Biochemist: The target is a DUF7079 domain-containing protein from Pseudomonas, possibly just one domain of it, and the binder is a 71-residue minibinder.

Target sequence: MSTVDADRLRVWQALSEFFLDTDVDLSFDGVVQRLAQSGYTPDQVQSILWNEVYPVLHSNLQSMAGEWAGWSDAFLEAHLVVRPYSPGMPARGRIGAEISRCWDEVLTRWARLKTS

Starting binder: MSERLRRVRDSLPPRYREDFDRIYGFAEAEAARGGDQREILRKYRDRKHRVLGSPPPEMERVVSFMIAEVQ

Predicted structure:
Amino acid sequence: MSTVDADRLRVWQALSEFFLDTDVDLSFDGVVQRLAQSGYTPDQVQSILWNEVYPVLHSNLQSMAGEWAGWSDAFLEAHLVVRPYSPGMPARGRIGAEISRCWDEVLTRWARLKTS
Amino acid sequence: MSERLRRVRDSLPPRYREDFDRIYGFAEAEAARGGDQREILRKYRDRKHRVLGSPPPEMERVVSFMIAEVQ
Repeated sequence: MSTVDADRLRVWQALSEFFLDTDVDLSFDGVVQRLAQSGYTPDQVQSILWNEVYPVLHSNLQSMAGEWAGWSDAFLEAHLVVRPYSPGMPARGRIGAEISRCWDEVLTRWARLKTS
Repeated sequence: MSERLRRVRDSLPPRYREDFDRIYGFAEAEAARGGDQREILRKYRDRKHRVLGSPPPEMERVVSFMIAEVQ
């Protein structure tokens, strides 16, 4: 089994929170802390979100009741693919809009963390 | 779970029964951690409207009944 860089896996786990069928807003502070400690810039994380995480995990939000407890490291390693940096373009539609809402709030909190 | 809620669950088509069980299980688990079960279910419903637009009518009614039946 190939091993993904540990910091990337941590980013994948943090971003996966947006895709759970739970009260995801309660996770945003934790997501911010995990992202801030990852060594990736906000632009790099945005690329990972839209190009690596969203294409796989968005389907969890398409059903009436999806996963709410989270995904294992093994699952993410098996299903997500590392990609070169490319500007992250938000997906269209209701699910894309919901993930954009989550990302925008995390970005706002992340910026505040740096200036506090 | 109340007997009334279980009867509603058992009347659902099998695919919606699985959805029912996941939704109820989520709310019960969150409530066990100190959350307000009714508010947890309301937030769940609101998010589902944002991402799905028009949830199946049967499940919309069931979630509303669930909200009414929990503490």

What does the site look like?

Structural biologist: It includes two target loop stretches, Leu20 to Asp23 and Ser63 to Trp68, and helical residues such as Phe18, Gln62, Arg94, Glu98 and Arg101. The structures and effects on binding are computed, so treat them as plausible estimates rather than measurements.

Biochemist: What does mutating the binder's aspartate 19 to glutamate do?

Structural biologist: It is expected to hurt. Both side chains rest against target Ala65 from helix 2, but the longer glutamate brings negative charge near target Asp21, probably an unwelcome pairing. Binder Arg22 gains a salt bridge to Asp21 but loses its hydrogen bond to the Ala65 backbone.

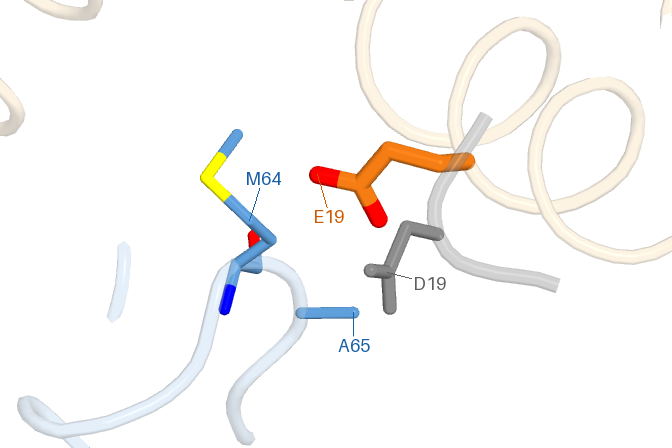
Aspartate 19 to glutamate near target Met64 and Ala65, with the old side chain gray, the new one orange and the target's residues blue. Dashes in these pictures mark polar contacts in a single prediction; a bond that most other predictions lack is treated as absent in the text.

Biochemist: And arginine 50 to glutamate?

Structural biologist: That ranks far worse. Arg50, on helix 3, forms a salt bridge with target Glu98 while lying near target Arg101. The variant has no reliable docked structure, but I infer that facing Glu98 with another acid costs more than any attraction to Arg101 repays.

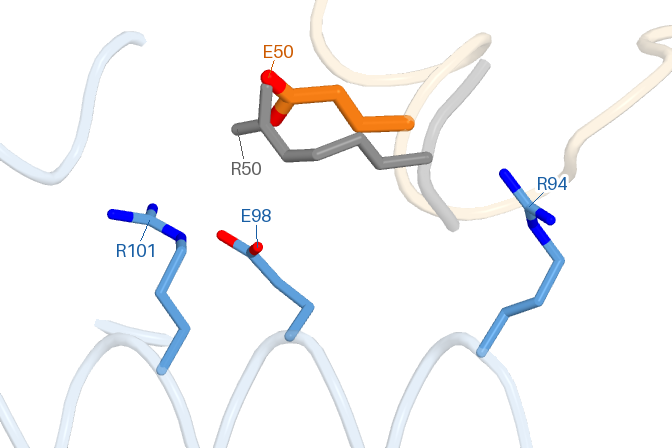
Arginine 50 to glutamate, with target Arg94, Glu98 and Arg101.

Biochemist: How about lysine 48 to histidine?

Structural biologist: The calculation strongly disfavors it and cannot place the binder with confidence. Lys48, also on helix 3, pairs with target Asp21, hydrogen-bonds to the Ser63 backbone and lies against Met64. Histidine is shorter and mostly neutral, so it probably cannot do the same work.

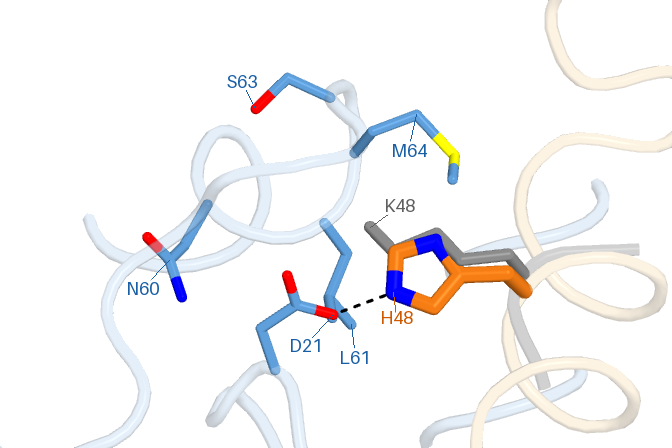
Lysine 48 to histidine, with target Asp21, Ser63 and Met64.

Biochemist: What happens with leucine 52 to tyrosine?

Structural biologist: It is predicted to be harmful. Leu52, in the loop after helix 3, nestles against target Gln62 and Met64. A large ring with a polar tip may fit poorly there, though the variant's placement is too uncertain to show a clash.

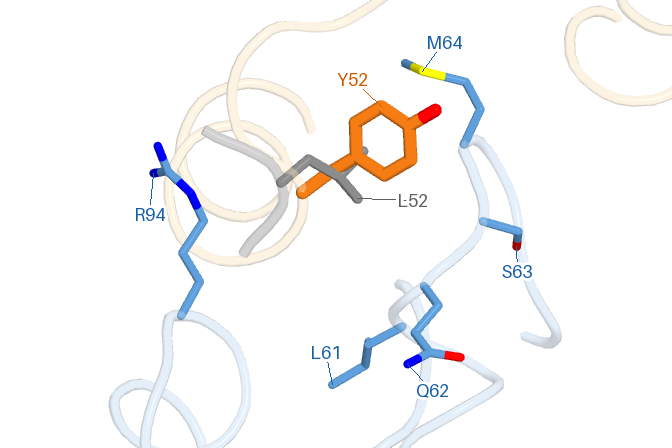
Leucine 52 to tyrosine, with target Gln62, Met64 and Arg94.

Biochemist: What about arginine 50 to isoleucine?

Structural biologist: This ranks worse, with no dependable binding arrangement. Isoleucine removes the like-charge pairing with target Arg101, but it cannot form the salt bridge to Glu98. Apparently the attraction is worth more than the repulsion costs.

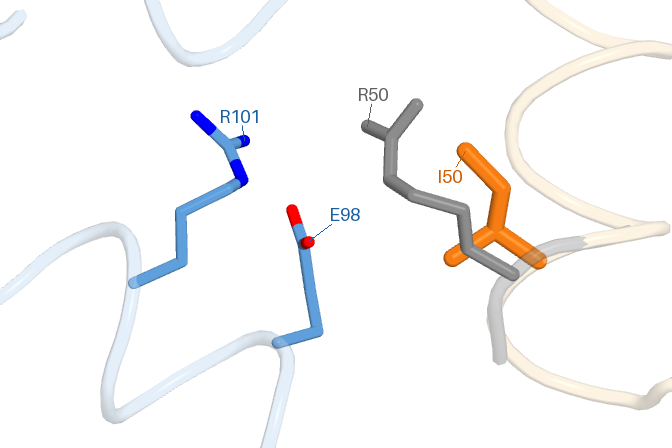
Arginine 50 to isoleucine, with target Glu98 and Arg101.

Biochemist: Suppose we combine phenylalanine 26 to proline, lysine 48 to arginine and leucine 52 to isoleucine.

Structural biologist: Together they are expected to hurt, and the docking is unresolved. Phe26 sits against target Thr22 and Trp68, and proline would remove its ring and could kink helix 2. The other mutations keep the charge near target Asp21 and the hydrophobic bulk near Met64, but alter their shapes. I cannot separate the effects.

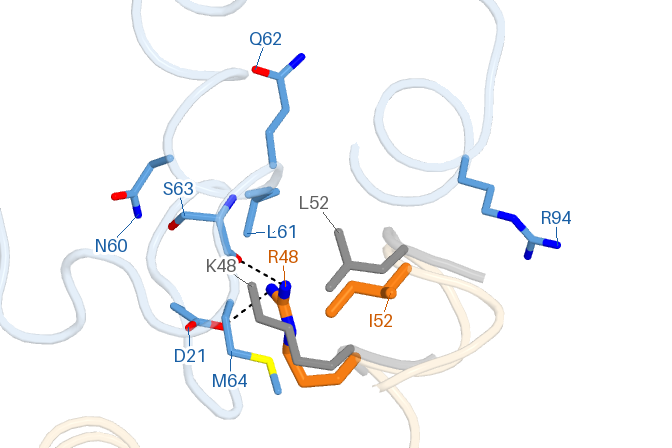
Lysine 48 to arginine and leucine 52 to isoleucine, with target Asp21, Gln62, Ser63 and Met64.

Biochemist: And phenylalanine 26 to tyrosine, arginine 50 to tyrosine and glycine 53 to alanine?

Structural biologist: The calculation disfavors that set and offers no trustworthy complex. Position 26 keeps a ring, while loop residue Gly53, which only grazes target Arg94, gains a methyl group. Losing the Arg50 salt bridge to target Glu98 is a plausible cause, though this variant does not isolate it.

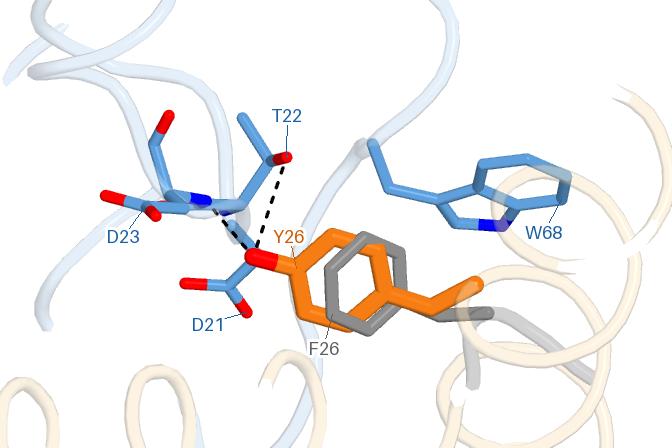
Phenylalanine 26 to tyrosine, with target Thr22, Asp23 and Trp68.

Biochemist: How does lysine 48 to leucine fare?

Structural biologist: It ranks far worse, and the binder's position becomes uncertain. Leucine could in principle still touch target Met64, but it has no amine for Asp21 or the Ser63 backbone. Hydrophobic contact alone seems insufficient here.

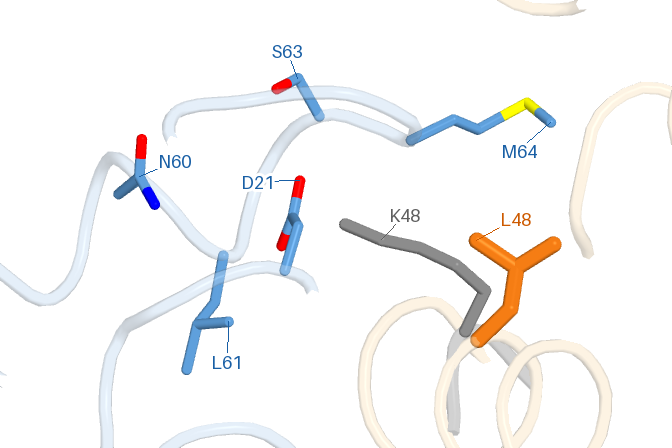
Lysine 48 to leucine, with target Asp21, Ser63 and Met64.

Biochemist: What about tyrosine 44 to leucine, arginine 50 to glutamine and glycine 53 to aspartate?

Structural biologist: That combination is predicted to be very harmful, and no convincing complex emerges. Tyr44, on helix 3, leans on target Asp21 and hydrogen-bonds to the Met64 backbone, a bond leucine's side chain cannot make. Glutamine lacks the charge for target Glu98, and aspartate may constrain the binder's loop. Any could contribute.

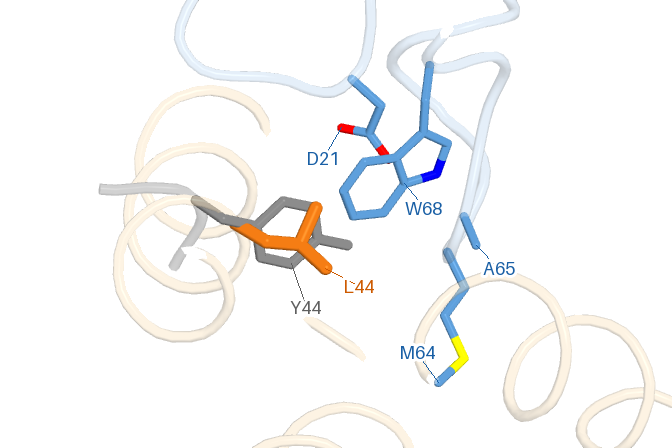
Tyrosine 44 to leucine, with target Asp21, Met64 and Ala65.

Biochemist: And phenylalanine 26 to tyrosine alone?

Structural biologist: It is expected to help. The ring keeps its contacts with target Thr22 and Trp68, and the new hydroxyl hydrogen-bonds to the Asp23 backbone. That suggests a gain from adding a polar contact without sacrificing packing. This variant becomes the parent sequence.

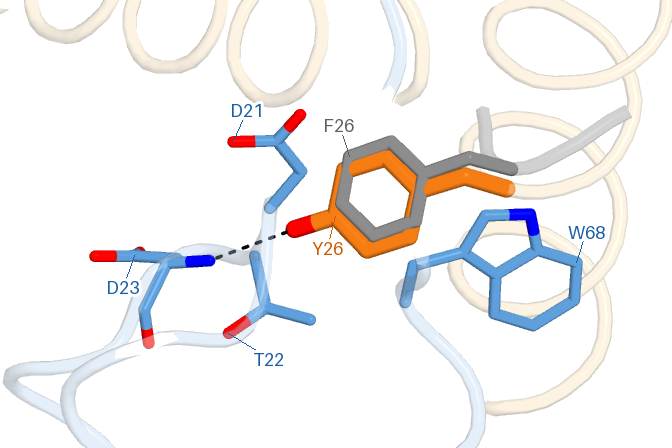
Phenylalanine 26 to tyrosine, with target Thr22, Asp23 and Trp68.

Biochemist: From there, what do proline 14 to glutamate, tyrosine 26 to phenylalanine and serine 64 to aspartate do?

Structural biologist: They rank far worse than the new parent sequence. Phe26 still meets target Thr22 and Trp68 but gives up the bond to Asp23. Binder positions 14 and 64, on helices 2 and 4, make no consistent target contact before or after. The added acids might affect the fold or overall charge, but the contacts do not clearly explain so large a drop.

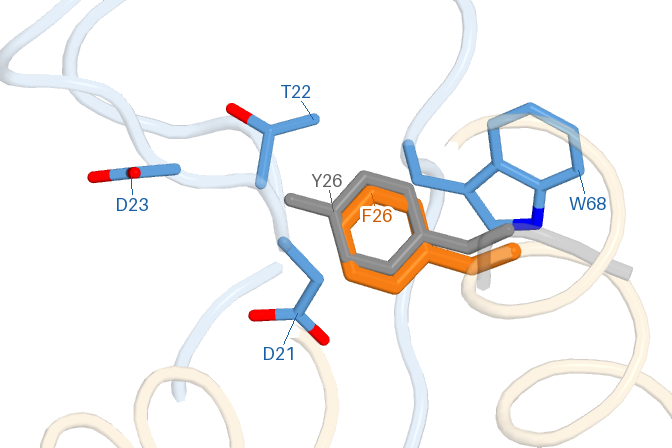
Tyrosine 26 to phenylalanine, with target Thr22, Asp23 and Trp68.

Biochemist: How about tyrosine 26 to leucine, histidine 49 to tyrosine and glycine 53 to serine?

Structural biologist: The calculation favors this variant. Leu26 keeps the packing against target Thr22 and Trp68, without the bond to Asp23. Tyr49, on helix 3, only brushes target Arg94, as histidine does. Ser53 now rests against Arg94, and binder Arg50 gains a backbone hydrogen bond with it.

Elsewhere, binder Arg22 picks up target Gly66, Ile23 loses target Met64, and Lys43 trades its salt bridge with target Asp23 for packing. Closer contact with Arg94 may explain the gain, but no single mutation can take the credit. All three carry forward into the parent sequence.

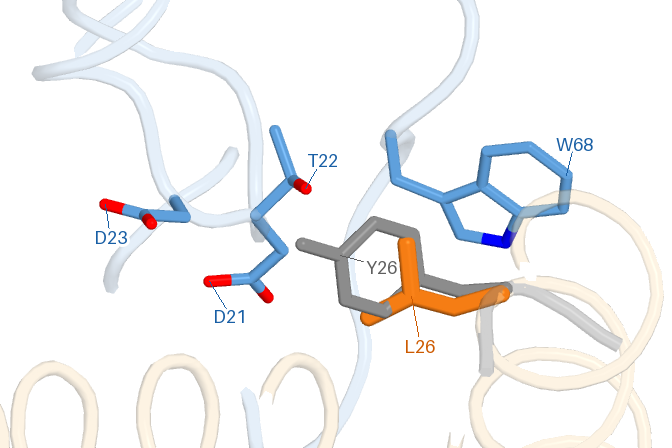
Tyrosine 26 to leucine, with target Thr22, Asp23 and Trp68.

Biochemist: What does arginine 47 to lysine do?

Structural biologist: It is expected to hurt badly, and the docking becomes unreliable. From helix 3, Arg47 hydrogen-bonds to the backbones of target Phe18 and Leu20, packs against Val24 and Glu98, and forms a salt bridge with Glu98, near Arg101. Lysine keeps the charge, but its amine probably cannot span the partners that arginine's broad guanidinium group reaches.

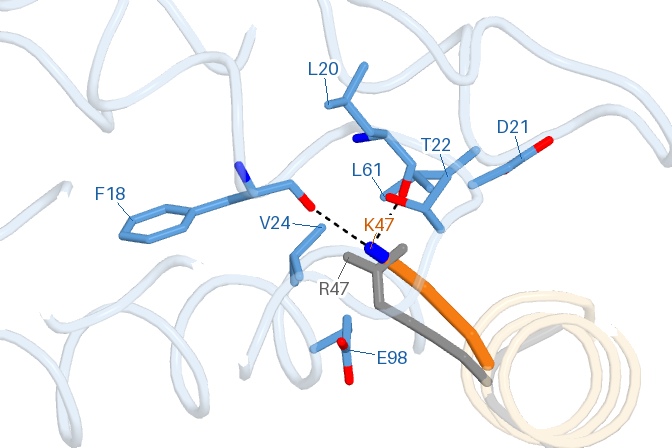
Arginine 47 to lysine, with target Phe18, Leu20, Val24 and Glu98.

Biochemist: And tyrosine 44 to proline, arginine 50 to tyrosine and proline 55 to isoleucine?

Structural biologist: These rank far worse, with no credible placement. Proline cannot supply Tyr44's bond to target Met64 and may distort helix 3, while tyrosine cannot replace the salt bridge to target Glu98. Loop residue Pro55 only skims Met64 in the parent sequence. The individual costs are unknown.

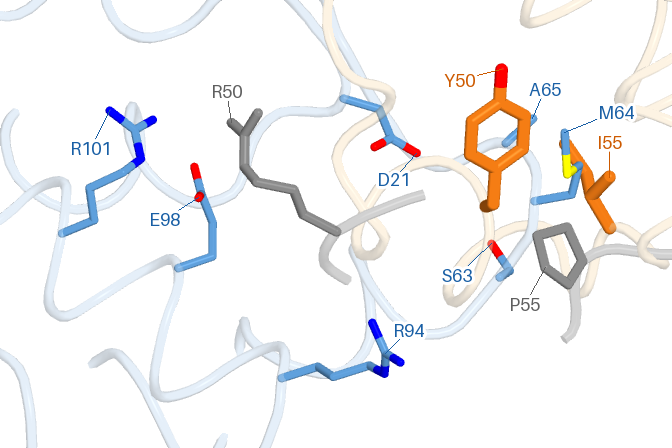
Arginine 50 to tyrosine and proline 55 to isoleucine, overlaid on the parent sequence's pose, with target Met64, Arg94 and Glu98.

Biochemist: What about arginine 22 to glutamate, isoleucine 23 to aspartate and arginine 50 to lysine?

Structural biologist: The set is strongly disfavored by the calculation, leaving the complex undefined. On helix 2, Arg22 lies along target Ala65, Gly66 and Trp68 and bonds to the Ala65 backbone, while Ile23 touches Ala65. Acids probably suit that loop poorly, especially with target Glu67 in it. Lys50 keeps its charge but has less reach, and may share the blame.

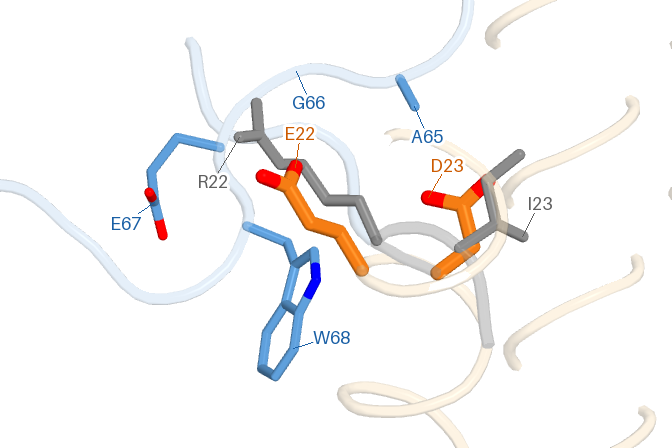
Arginine 22 to glutamate and isoleucine 23 to aspartate, overlaid on the parent sequence's pose, with target Ala65, Gly66, Glu67 and Trp68.

Biochemist: How do isoleucine 40 to methionine, lysine 48 to glutamine and tyrosine 49 to lysine fare?

Structural biologist: They are predicted to be very harmful, and the binding geometry is unclear. All lie on helix 3. Ile40 has only glancing contact with target Thr22 and Asp23, as does Tyr49 with Arg94. I suspect the loss of Lys48's salt bridge to target Asp21, given the single mutations there, but cannot confirm it.

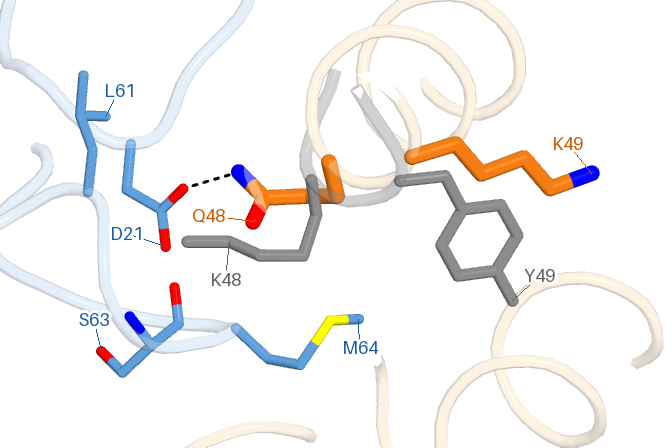
Lysine 48 to glutamine and tyrosine 49 to lysine, with target Asp21, Ser63 and Met64.

Biochemist: And aspartate 19 to arginine?

Structural biologist: It ranks far worse, without a well-defined complex. Asp19 simply rests on target Ala65, which does little to explain the size of the effect. Since glutamate is also disfavored, longer side chains of either charge may fit poorly here.

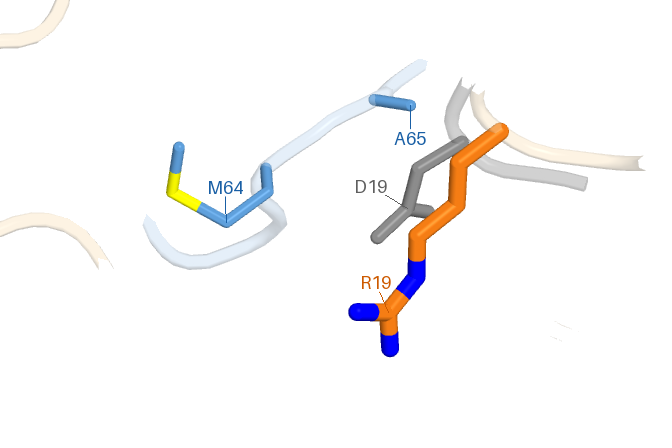
Aspartate 19 to arginine, with target Met64 and Ala65.

Biochemist: Which design comes out best overall?

Structural biologist: The one with phenylalanine 26 to leucine, histidine 49 to tyrosine and glycine 53 to serine, relative to the start. It ranks far better than the starting binder, and its predicted interface is confident.

Final binder: MSERLRRVRDSLPPRYREDFDRIYGLAEAEAARGGDQREILRKYRDRKYRVLSSPPPEMERVVSFMIAEVQ

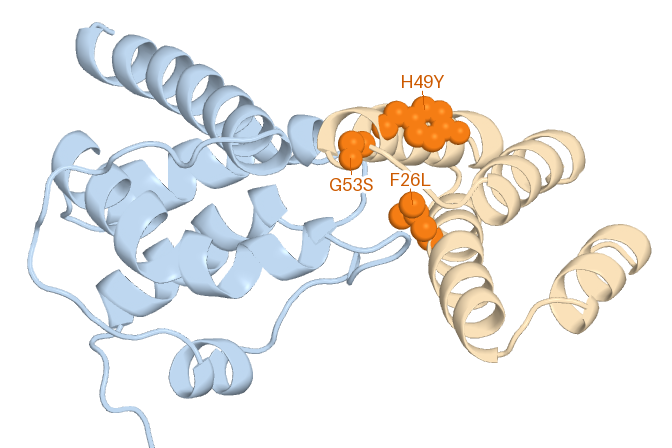
The whole final complex, with the target pale blue, the binder pale orange and side chains that differ from the start as orange spheres.

Biochemist: So what does this target want from a binder?

Structural biologist: The predictions favor a helix 3 that presents particular basic side chains to the target's acids and backbone: Arg47 for Glu98, Phe18 and Leu20, Lys48 for Asp21 and Ser63, and Arg50 for Glu98. Binder Tyr44 and Leu52 add contacts with target Met64.

On helix 2, they favor keeping the short Asp19, along with Arg22 and Ile23, beside target Ala65. Position 26 suits a side chain that packs against target Thr22 and Trp68: tyrosine is favored over phenylalanine, and leucine serves in combination with Tyr49 and Ser53 near target Arg94.

They argue against removing the positive charge at 48 or 50, lengthening residue 19, putting tyrosine at 52 and, less certainly, adding prolines within the contacting helices. Even preserving charge may not suffice, since position 47 appears to need arginine's shape as well.